A tryptophan on a short helix is the landmark of this site on a nuclease from Pseudomonadota, and a 64-residue minibinder brings two of its own helices up against it. The structures and effects described here come from a computational model: they are plausible predictions, and none has been measured.

The target sequence is: MAPLIALAWVTLAVPCHAIDGDTIKCGTERIRLLGIDAPEMPGHCRRGRVCVEGDPYASKDALAAMLKGKVRIDRVGYDHYGRTLALVEAGGHNIACMALEEGIATYKAWYDNEGRIRQACKRSSARQ

The starting binder is: NKKEELKKIQEFIKENGLTVKTMKDRLDDRELQYFQKVLDGKVSKYTAEDIKEYKKQLKKIIKQ

Co-folded model of the target and the binder:
């Protein structure tokens, strides 16, 4: 374990693209957005799971459109498949929060490590 | 009330014989970590509504 006491947002210098409605790839790094669940691409809703309904291609395209501008990431964990679990901003906007506001993903507390997305989206909404 | 919802979901888990062992084939690592937090009552960062929704999620999972 390598706990980072002073974890901070890092600007990514490599391009990012959407893999599906809740996962992006930046260089070789796969990043799973905290707190949201989007419809799975064909064949990716494994037996025994409850998967979000909807058009996975529409969700992917919408997430891709949100990846405009400078990408910053706050890494909070990793899964056993090697995906980074993180908060992600693009163009100054938290893209998980945008996805929730636009209805292309569903909030799932069991995917929101320590409530970080809930807190981040409250801060964005209450910025005034 | 979060304490009441936590008690309800923990009773549901016990009544249905759900354990980390029985859920390993149905939950990924993140989901197992959350399941463990609920069992341990480590839910200070979550709301009563979050816990109610998770109970609904568990009900859906065990129906499959």
């Amino acid at each position: 374990m390598a706990p980072l006491i002073a974890l901070a947002w890092v600007t990514l210098a490599v391009p990012c693209h959407a893999i599906d409605g809740d996962t992006i790839k930046c260089g070789t790094e796969r990043i799973r957005l905290l707190g949201i669940d989007a419809p799975e691409m064909p064949g990716h809703c494994r037996r025994g799971r409850v998967c979000v309904e909807g058009d996975p291609y529409a969700s992917k395209d919408a997430l891709a459109a949100m990846l405009k501008g400078k990408v910053r990431i706050d890494r909070v964990g990793y899964d056993h498949y090697g995906r980074t679990l993180a908060l992600v901003e693009a163009g100054g906007h938290n893209i998980a929060c945008m996805a929730l506001e636009e209805g292309i993903a569903t909030y799932k507390a069991w995917y929101d490590n320590e409530g970080r997305i809930r807190q981040a989206c409250k801060r964005s909404s209450a910025r005034q | 009330n979060k304490k009441e919802e936590l008690k309800k979901i923990q009773e549901f888990i016990k009544e249905n014989g759900l354990t980390v062992k029985t859920m390993k084939d149905r939950l990924d690592d993140r989901e197992l970590q959350y399941f463990q937090k609920v069992l341990d009552g480590k839910v200070s960062k979550y709301t009563a509504e979050d816990i109610k929704e998770y109970k609904k999620q568990l009900k859906k999972i065990i129906k499959q």

At the outset, the binder's Tyr34, on helix 3, and Tyr54 and Gln57, on helix 4, surround that tryptophan, Trp110. Binder Arg30 and Glu31 meet the target's neighbouring Tyr111. On one flank, binder Lys37 and Asp50 form salt bridges with target Glu114 and Arg118, respectively. On the other, the binder's C-terminal Gln64 hydrogen-bonds to the backbone of target Arg49.

The first mutant has histidine in place of Gln57, and the predicted verdict is an improved binder. Both side chains lie against target Trp110, but a flat imidazole may fit the indole better than a flexible amide does. Binder Gln64 also gains a hydrogen bond to the backbone of target Gly48, while binder Tyr46 loses its bond to the backbone of target Asp112. His57 is carried forward.

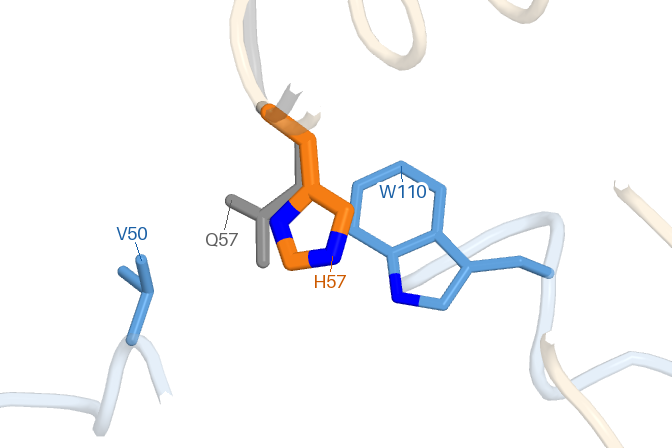
Histidine in place of binder Gln57, with the old side chain gray, the new one orange, and target Val50 and Trp110 blue. Each close-up shows one of several predicted models, with close polar atoms joined by dashes; the text counts only contacts that most of the models share.

With methionine in place of Asp29 and isoleucine in place of Asp50, predicted affinity falls far below that of the best design so far. Asp29 lay against target His80, and Asp50 paired with target Arg118. The mutant cannot be placed reliably on the target. Losing the salt bridge is a plausible cause, but the replacements cannot be judged separately.

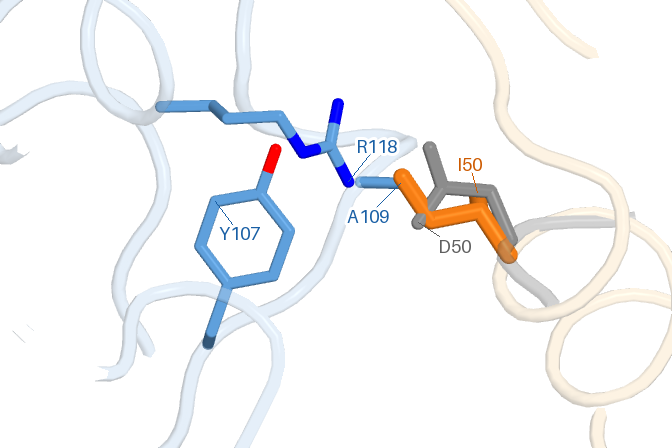
Isoleucine in place of binder Asp50, laid onto the earlier design's pose beside target Tyr107, Ala109 and Arg118.

In the mutant with aspartate in place of Thr47 and isoleucine in place of His57, modelled recognition of the target is far poorer. Loop residue 47 goes from grazing target Arg118 to forming a salt bridge with it, and Ile57 still meets target Trp110. However, binder Tyr46 and Gln64 lose their hydrogen bonds to the backbone of target Glu114 and Arg49. The new charge pair apparently cannot make up for the other changes.

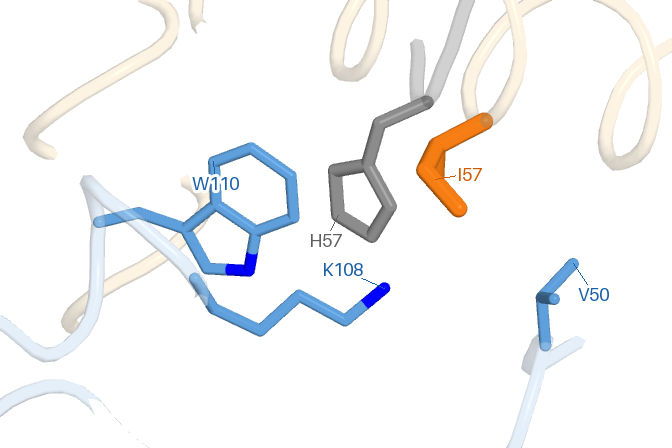
Isoleucine in place of binder His57, with target Val50, Lys108 and Trp110.

Serine in place of His57 puts predicted affinity in the severely compromised class. Serine still touches target Trp110, but binder Gln64 lets go of the target's Arg49 backbone. I suspect so small a side chain covers too little of the indole.

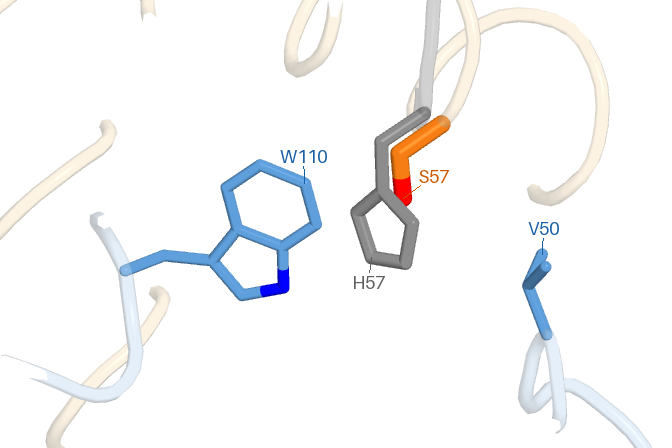
Serine in place of binder His57, beside target Val50 and Trp110.

The mutant with tyrosine in place of Arg30 shows reduced binding in the model. The arginine rested against target Leu85 and Tyr111, close to the like charges of target Arg32 and Arg83. Tyrosine removes that repulsion, keeps the Leu85 and Tyr111 contacts, trades target Arg32 for Leu34, and bonds to the Tyr111 backbone. That all looks favorable, so the contacts do not explain the loss.

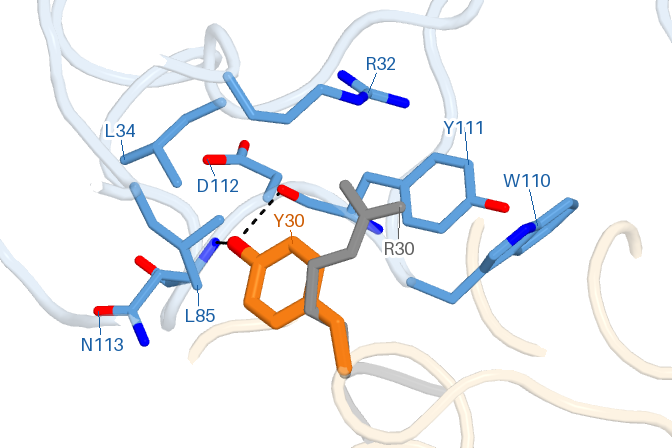
Tyrosine in place of binder Arg30, among target residues including Arg32, Leu34, Leu85 and Tyr111.

For lysine in place of Arg30, the computed verdict is an impaired binder. Lysine stays on target Leu85 and Tyr111 but leaves Arg32, and binder Asp28 gains a salt bridge to target Arg49. It may be that lysine gives up packing while still bringing positive charge to a positive region.

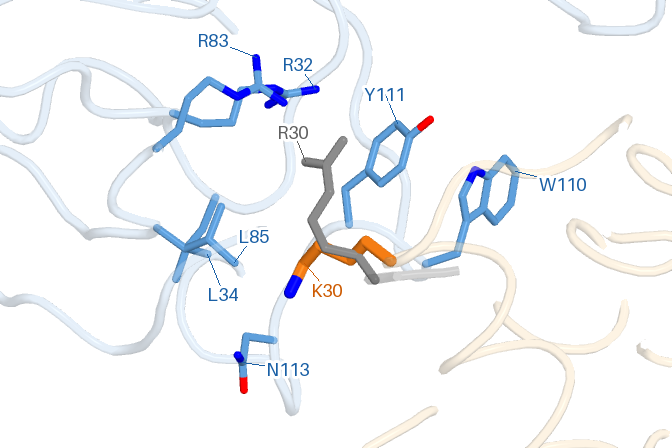
Lysine in place of binder Arg30, with target residues including Arg32, Arg83, Leu85 and Tyr111.

With tyrosine in place of Arg30 and leucine in place of Glu31, expected affinity drops sharply relative to the best design so far. Tyr30 sits against target Asp79, Leu85 and Tyr111. Glu31 had been hydrogen-bonding to target Trp110 and touching Tyr111, whereas leucine offers only nonpolar contact with Trp110. Since tyrosine alone costs less, the glutamate probably matters.

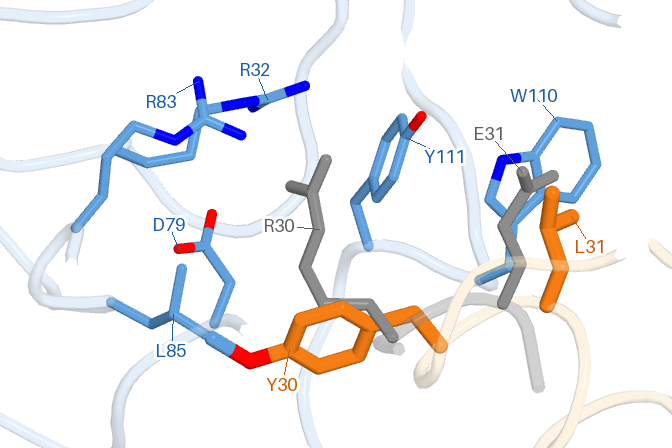
Tyrosine and leucine in place of binder Arg30 and Glu31, near target Asp79, Leu85, Trp110 and Tyr111.

In the mutant with tyrosine in place of Gln64, predicted recognition is much poorer. The ring still touches target Gly48, but the hydrogen bonds to the backbone of Gly48 and Arg49 are gone. An exposed loop backbone seems better served by an amide, which can both donate and accept such bonds.

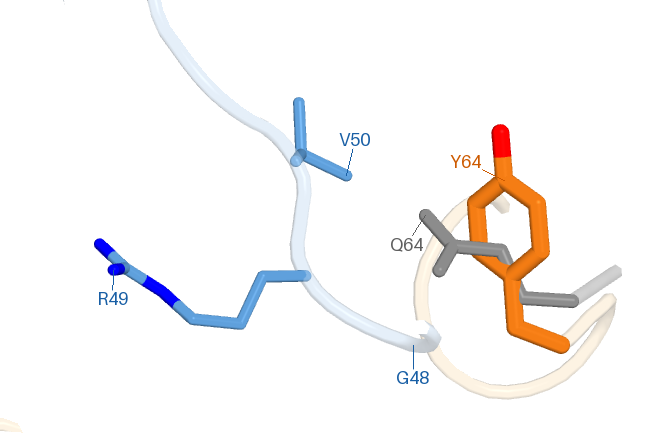
Tyrosine in place of binder Gln64, beside target Gly48, Arg49 and Val50.

Glutamine in place of Asp28 leaves the computed affinity essentially unaltered. In this binder loop, aspartate only brushes target Tyr111, and glutamine only brushes target Arg49, Tyr81 and Arg83. Neither appears to contribute much in this setting, and Asp28 stays.

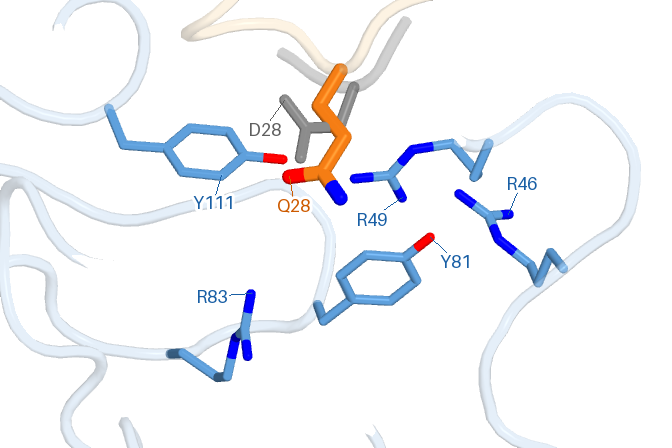
Glutamine in place of binder Asp28, with target Arg46, Arg49, Tyr81, Arg83 and Tyr111.

The mutant with glutamate in place of Asp50 shows weaker predicted binding. It keeps the contact with target Ala109 and the salt bridge to Arg118, and binder Lys45 gains a backbone hydrogen bond with that arginine. Binder Tyr46, though, loses its bond to the target's Glu114 backbone. The extra methylene may preserve the charge pair at the price of shifting the adjacent binder loop.

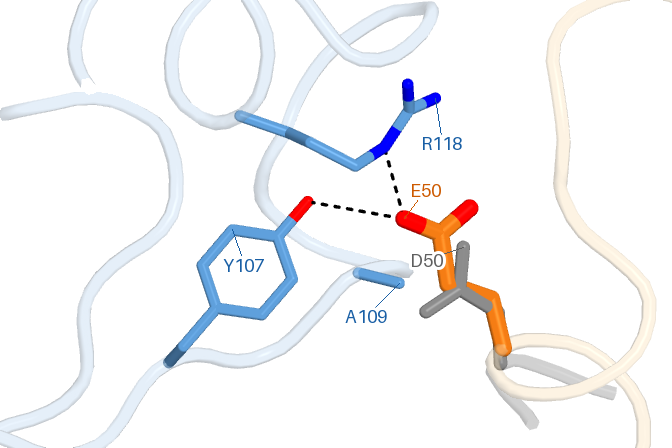
Glutamate in place of binder Asp50, beside target Tyr107, Ala109 and Arg118.

For glutamate in place of Tyr34 together with tyrosine in place of Glu53, the modelled verdict is a badly impaired binder. Tyr34 covered target Ala109 and Trp110, while Glu53 hardly reached the tryptophan. No dependable arrangement of the complex emerges. Putting a carboxylate on that nonpolar patch is the likelier cause, although neither replacement is tested alone.

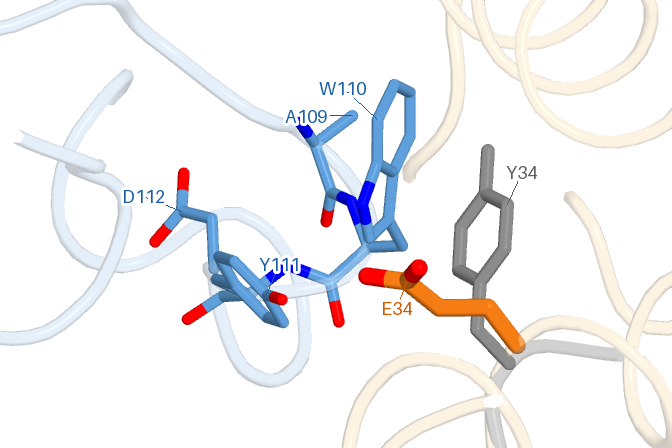
Glutamate in place of binder Tyr34, laid onto the earlier design's pose with target Ala109, Trp110, Tyr111 and Asp112.

With lysine in place of Arg26 and glutamine in place of Arg30, predicted affinity rises above that of the best design so far. Loop residue 26, previously without a steady partner, now skims target Gly48 and Arg49. Gln30 keeps the contacts with target Leu85 and Tyr111 without bringing a charge near Arg32 and Arg83. Binder Asp28 now forms a salt bridge with target Arg49 and a hydrogen bond with Tyr111, though binder Gln64 loses its bond to target Gly48. Relief of repulsion may help, but neutral tyrosine did not suffice at position 30, and the credit belongs to the pair. Both replacements are carried forward.

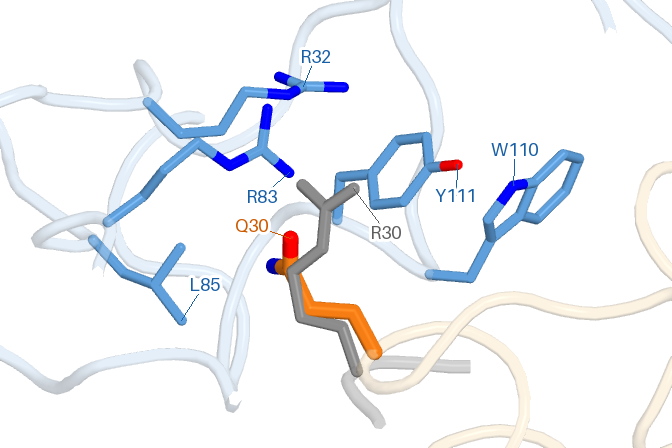
Glutamine in place of binder Arg30, among target Arg32, Arg83, Leu85, Trp110 and Tyr111.

In the mutant with tryptophan in place of Glu53, computed recognition is far poorer. The glutamate, on helix 4, was at the fringe of target Trp110, whereas the new indole meets the target's terminal Gln128. Binder Glu31 also loses a salt bridge it had acquired with target Arg49. The added bulk may unsettle the interface for the sake of a peripheral contact.

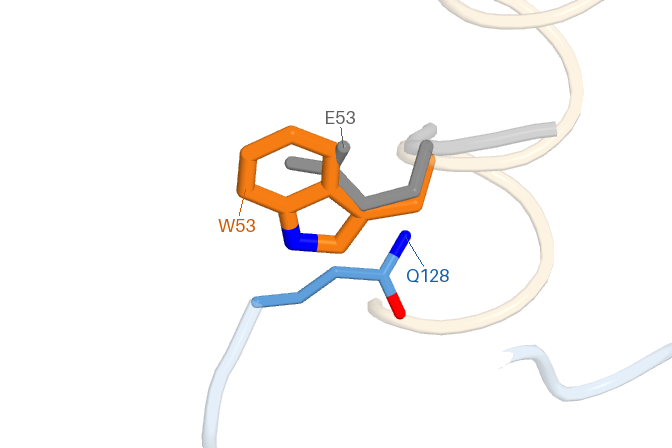
Tryptophan in place of binder Glu53, with target Gln128.

Tyrosine in place of Gln64, now alongside Lys26 and Gln30, leaves predicted affinity severely compromised. The hydrogen bond to the target's Arg49 backbone disappears, and the tyrosine finds no lasting partner. Binder Asp28 and Glu31 also lose contacts with Arg49, which suggests that Gln64 helps position this target loop.

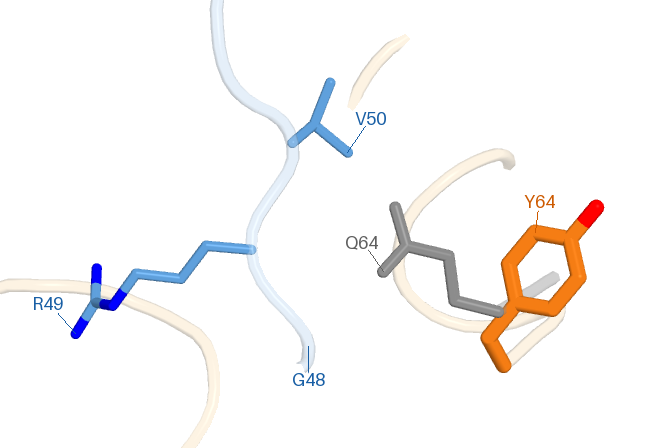
Tyrosine in place of binder Gln64, near the target loop of Gly48, Arg49 and Val50.

The mutant with aspartate in place of Gln30 and tyrosine in place of His57 shows greatly reduced binding in the model. Asp30 keeps target Tyr111 but no longer reaches Leu85, and binder Asp28 shifts from target Tyr111 to Tyr81. Tyr57 touches target Val50 and Trp110, as histidine did. Aspartate may be too short for its position, or tyrosine too large for its own.

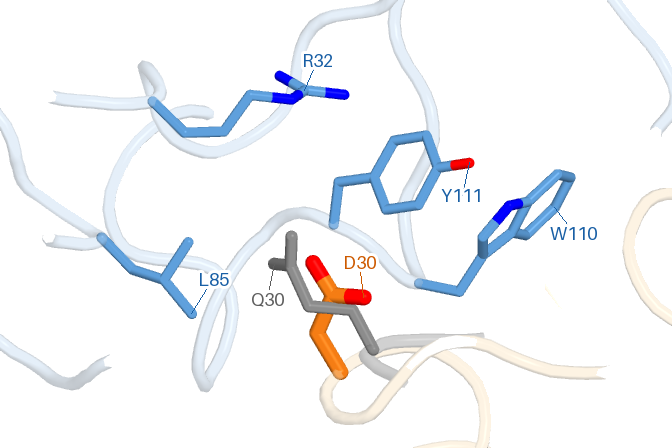
Aspartate in place of binder Gln30, with target Arg32, Leu85, Trp110 and Tyr111.

For phenylalanine in place of Tyr54, the predicted verdict is an improved binder. Either ring lies against target Trp110, and no other contact changes, so there is no obvious explanation. Perhaps the hydroxyl was being partly buried without a good hydrogen-bonding partner. Phe54 is carried forward.

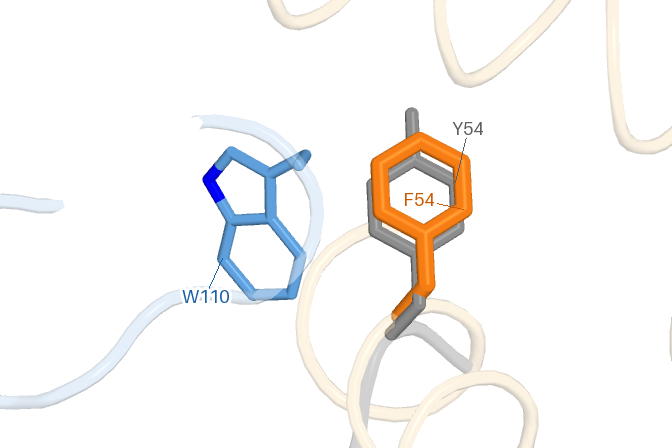
Phenylalanine in place of binder Tyr54, beside target Trp110.

With glutamate in place of Asp28, expected affinity decreases relative to the best design so far. The longer side chain keeps the salt bridge to target Arg49 and adds another to Arg46, but gives up its packing and hydrogen bond with target Tyr111. Binder Gln30 and Glu31 pick up hydrogen bonds to that tyrosine, apparently without compensating. Aspartate seems the better length to link Arg49 and Tyr111.

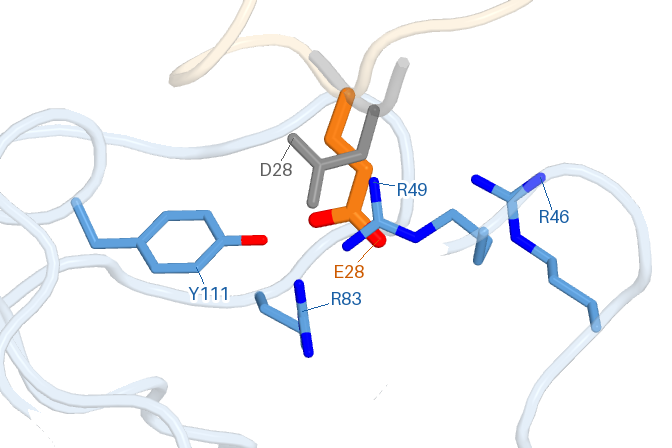
Glutamate in place of binder Asp28, among target Arg46, Arg49, Arg83 and Tyr111.

In the mutant with phenylalanine in place of Tyr34 and isoleucine in place of His57, modelled recognition is much poorer. Phe34 holds on to target Trp110 but loses Ala109, while Ile57 retains histidine's contacts with target Val50 and Trp110. Both mutants containing Ile57 fare badly, which casts suspicion on the branched side chain without isolating it.

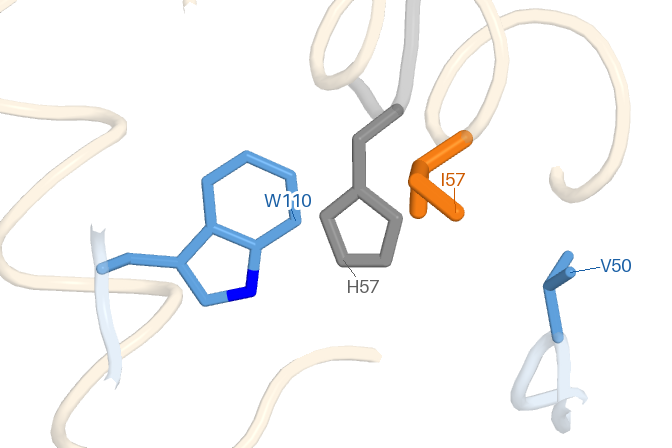
Isoleucine in place of binder His57, beside target Val50 and Trp110.

The best design overall carries lysine in place of Arg26, glutamine in place of Arg30, phenylalanine in place of Tyr54 and histidine in place of Gln57. It is predicted to bind far better than the starting design, and its interface is modelled with confidence.

Its sequence is: NKKEELKKIQEFIKENGLTVKTMKDKLDDQELQYFQKVLDGKVSKYTAEDIKEFKKHLKKIIKQ

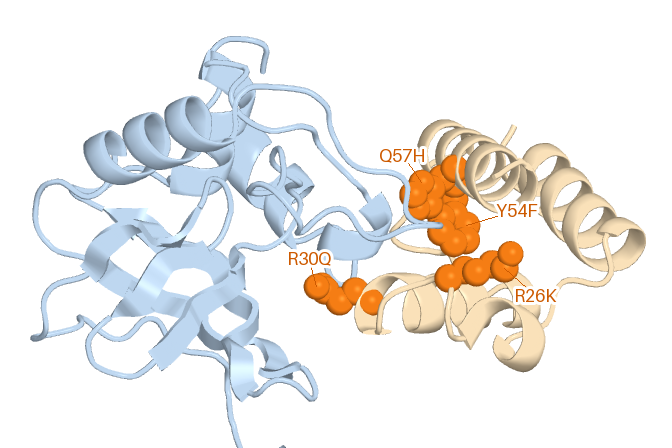
The whole final complex, with the target pale blue, the binder pale orange, and side chains that differ from the start as orange spheres.

The predictions favor a binder that surrounds target Trp110 with rings: tyrosine at 34, phenylalanine at 54 and histidine at 57. Single replacements support the latter two, while the case for Tyr34 rests on double mutants. At binder position 30, beside target Leu85, Tyr111 and the nearby arginines, they favor a neutral, medium-length glutamine, tested only together with Lys26.

Around that core, the predictions favor polar side chains of a particular reach. Binder Asp28 and Glu31 pair with target Arg49, binder Gln64 holds that residue's backbone, and binder Asp50 pairs with target Arg118. Binder Lys37 and Tyr46, never varied, engage target Glu114. The replacements to avoid are serine at 57, tyrosine or lysine at 30, bulky aromatics at 53 or 64, and glutamate at 28 or 50, with isoleucine at 57 also suspect. On this surface, an added salt bridge is not expected to help when existing hydrogen bonds are lost along the way.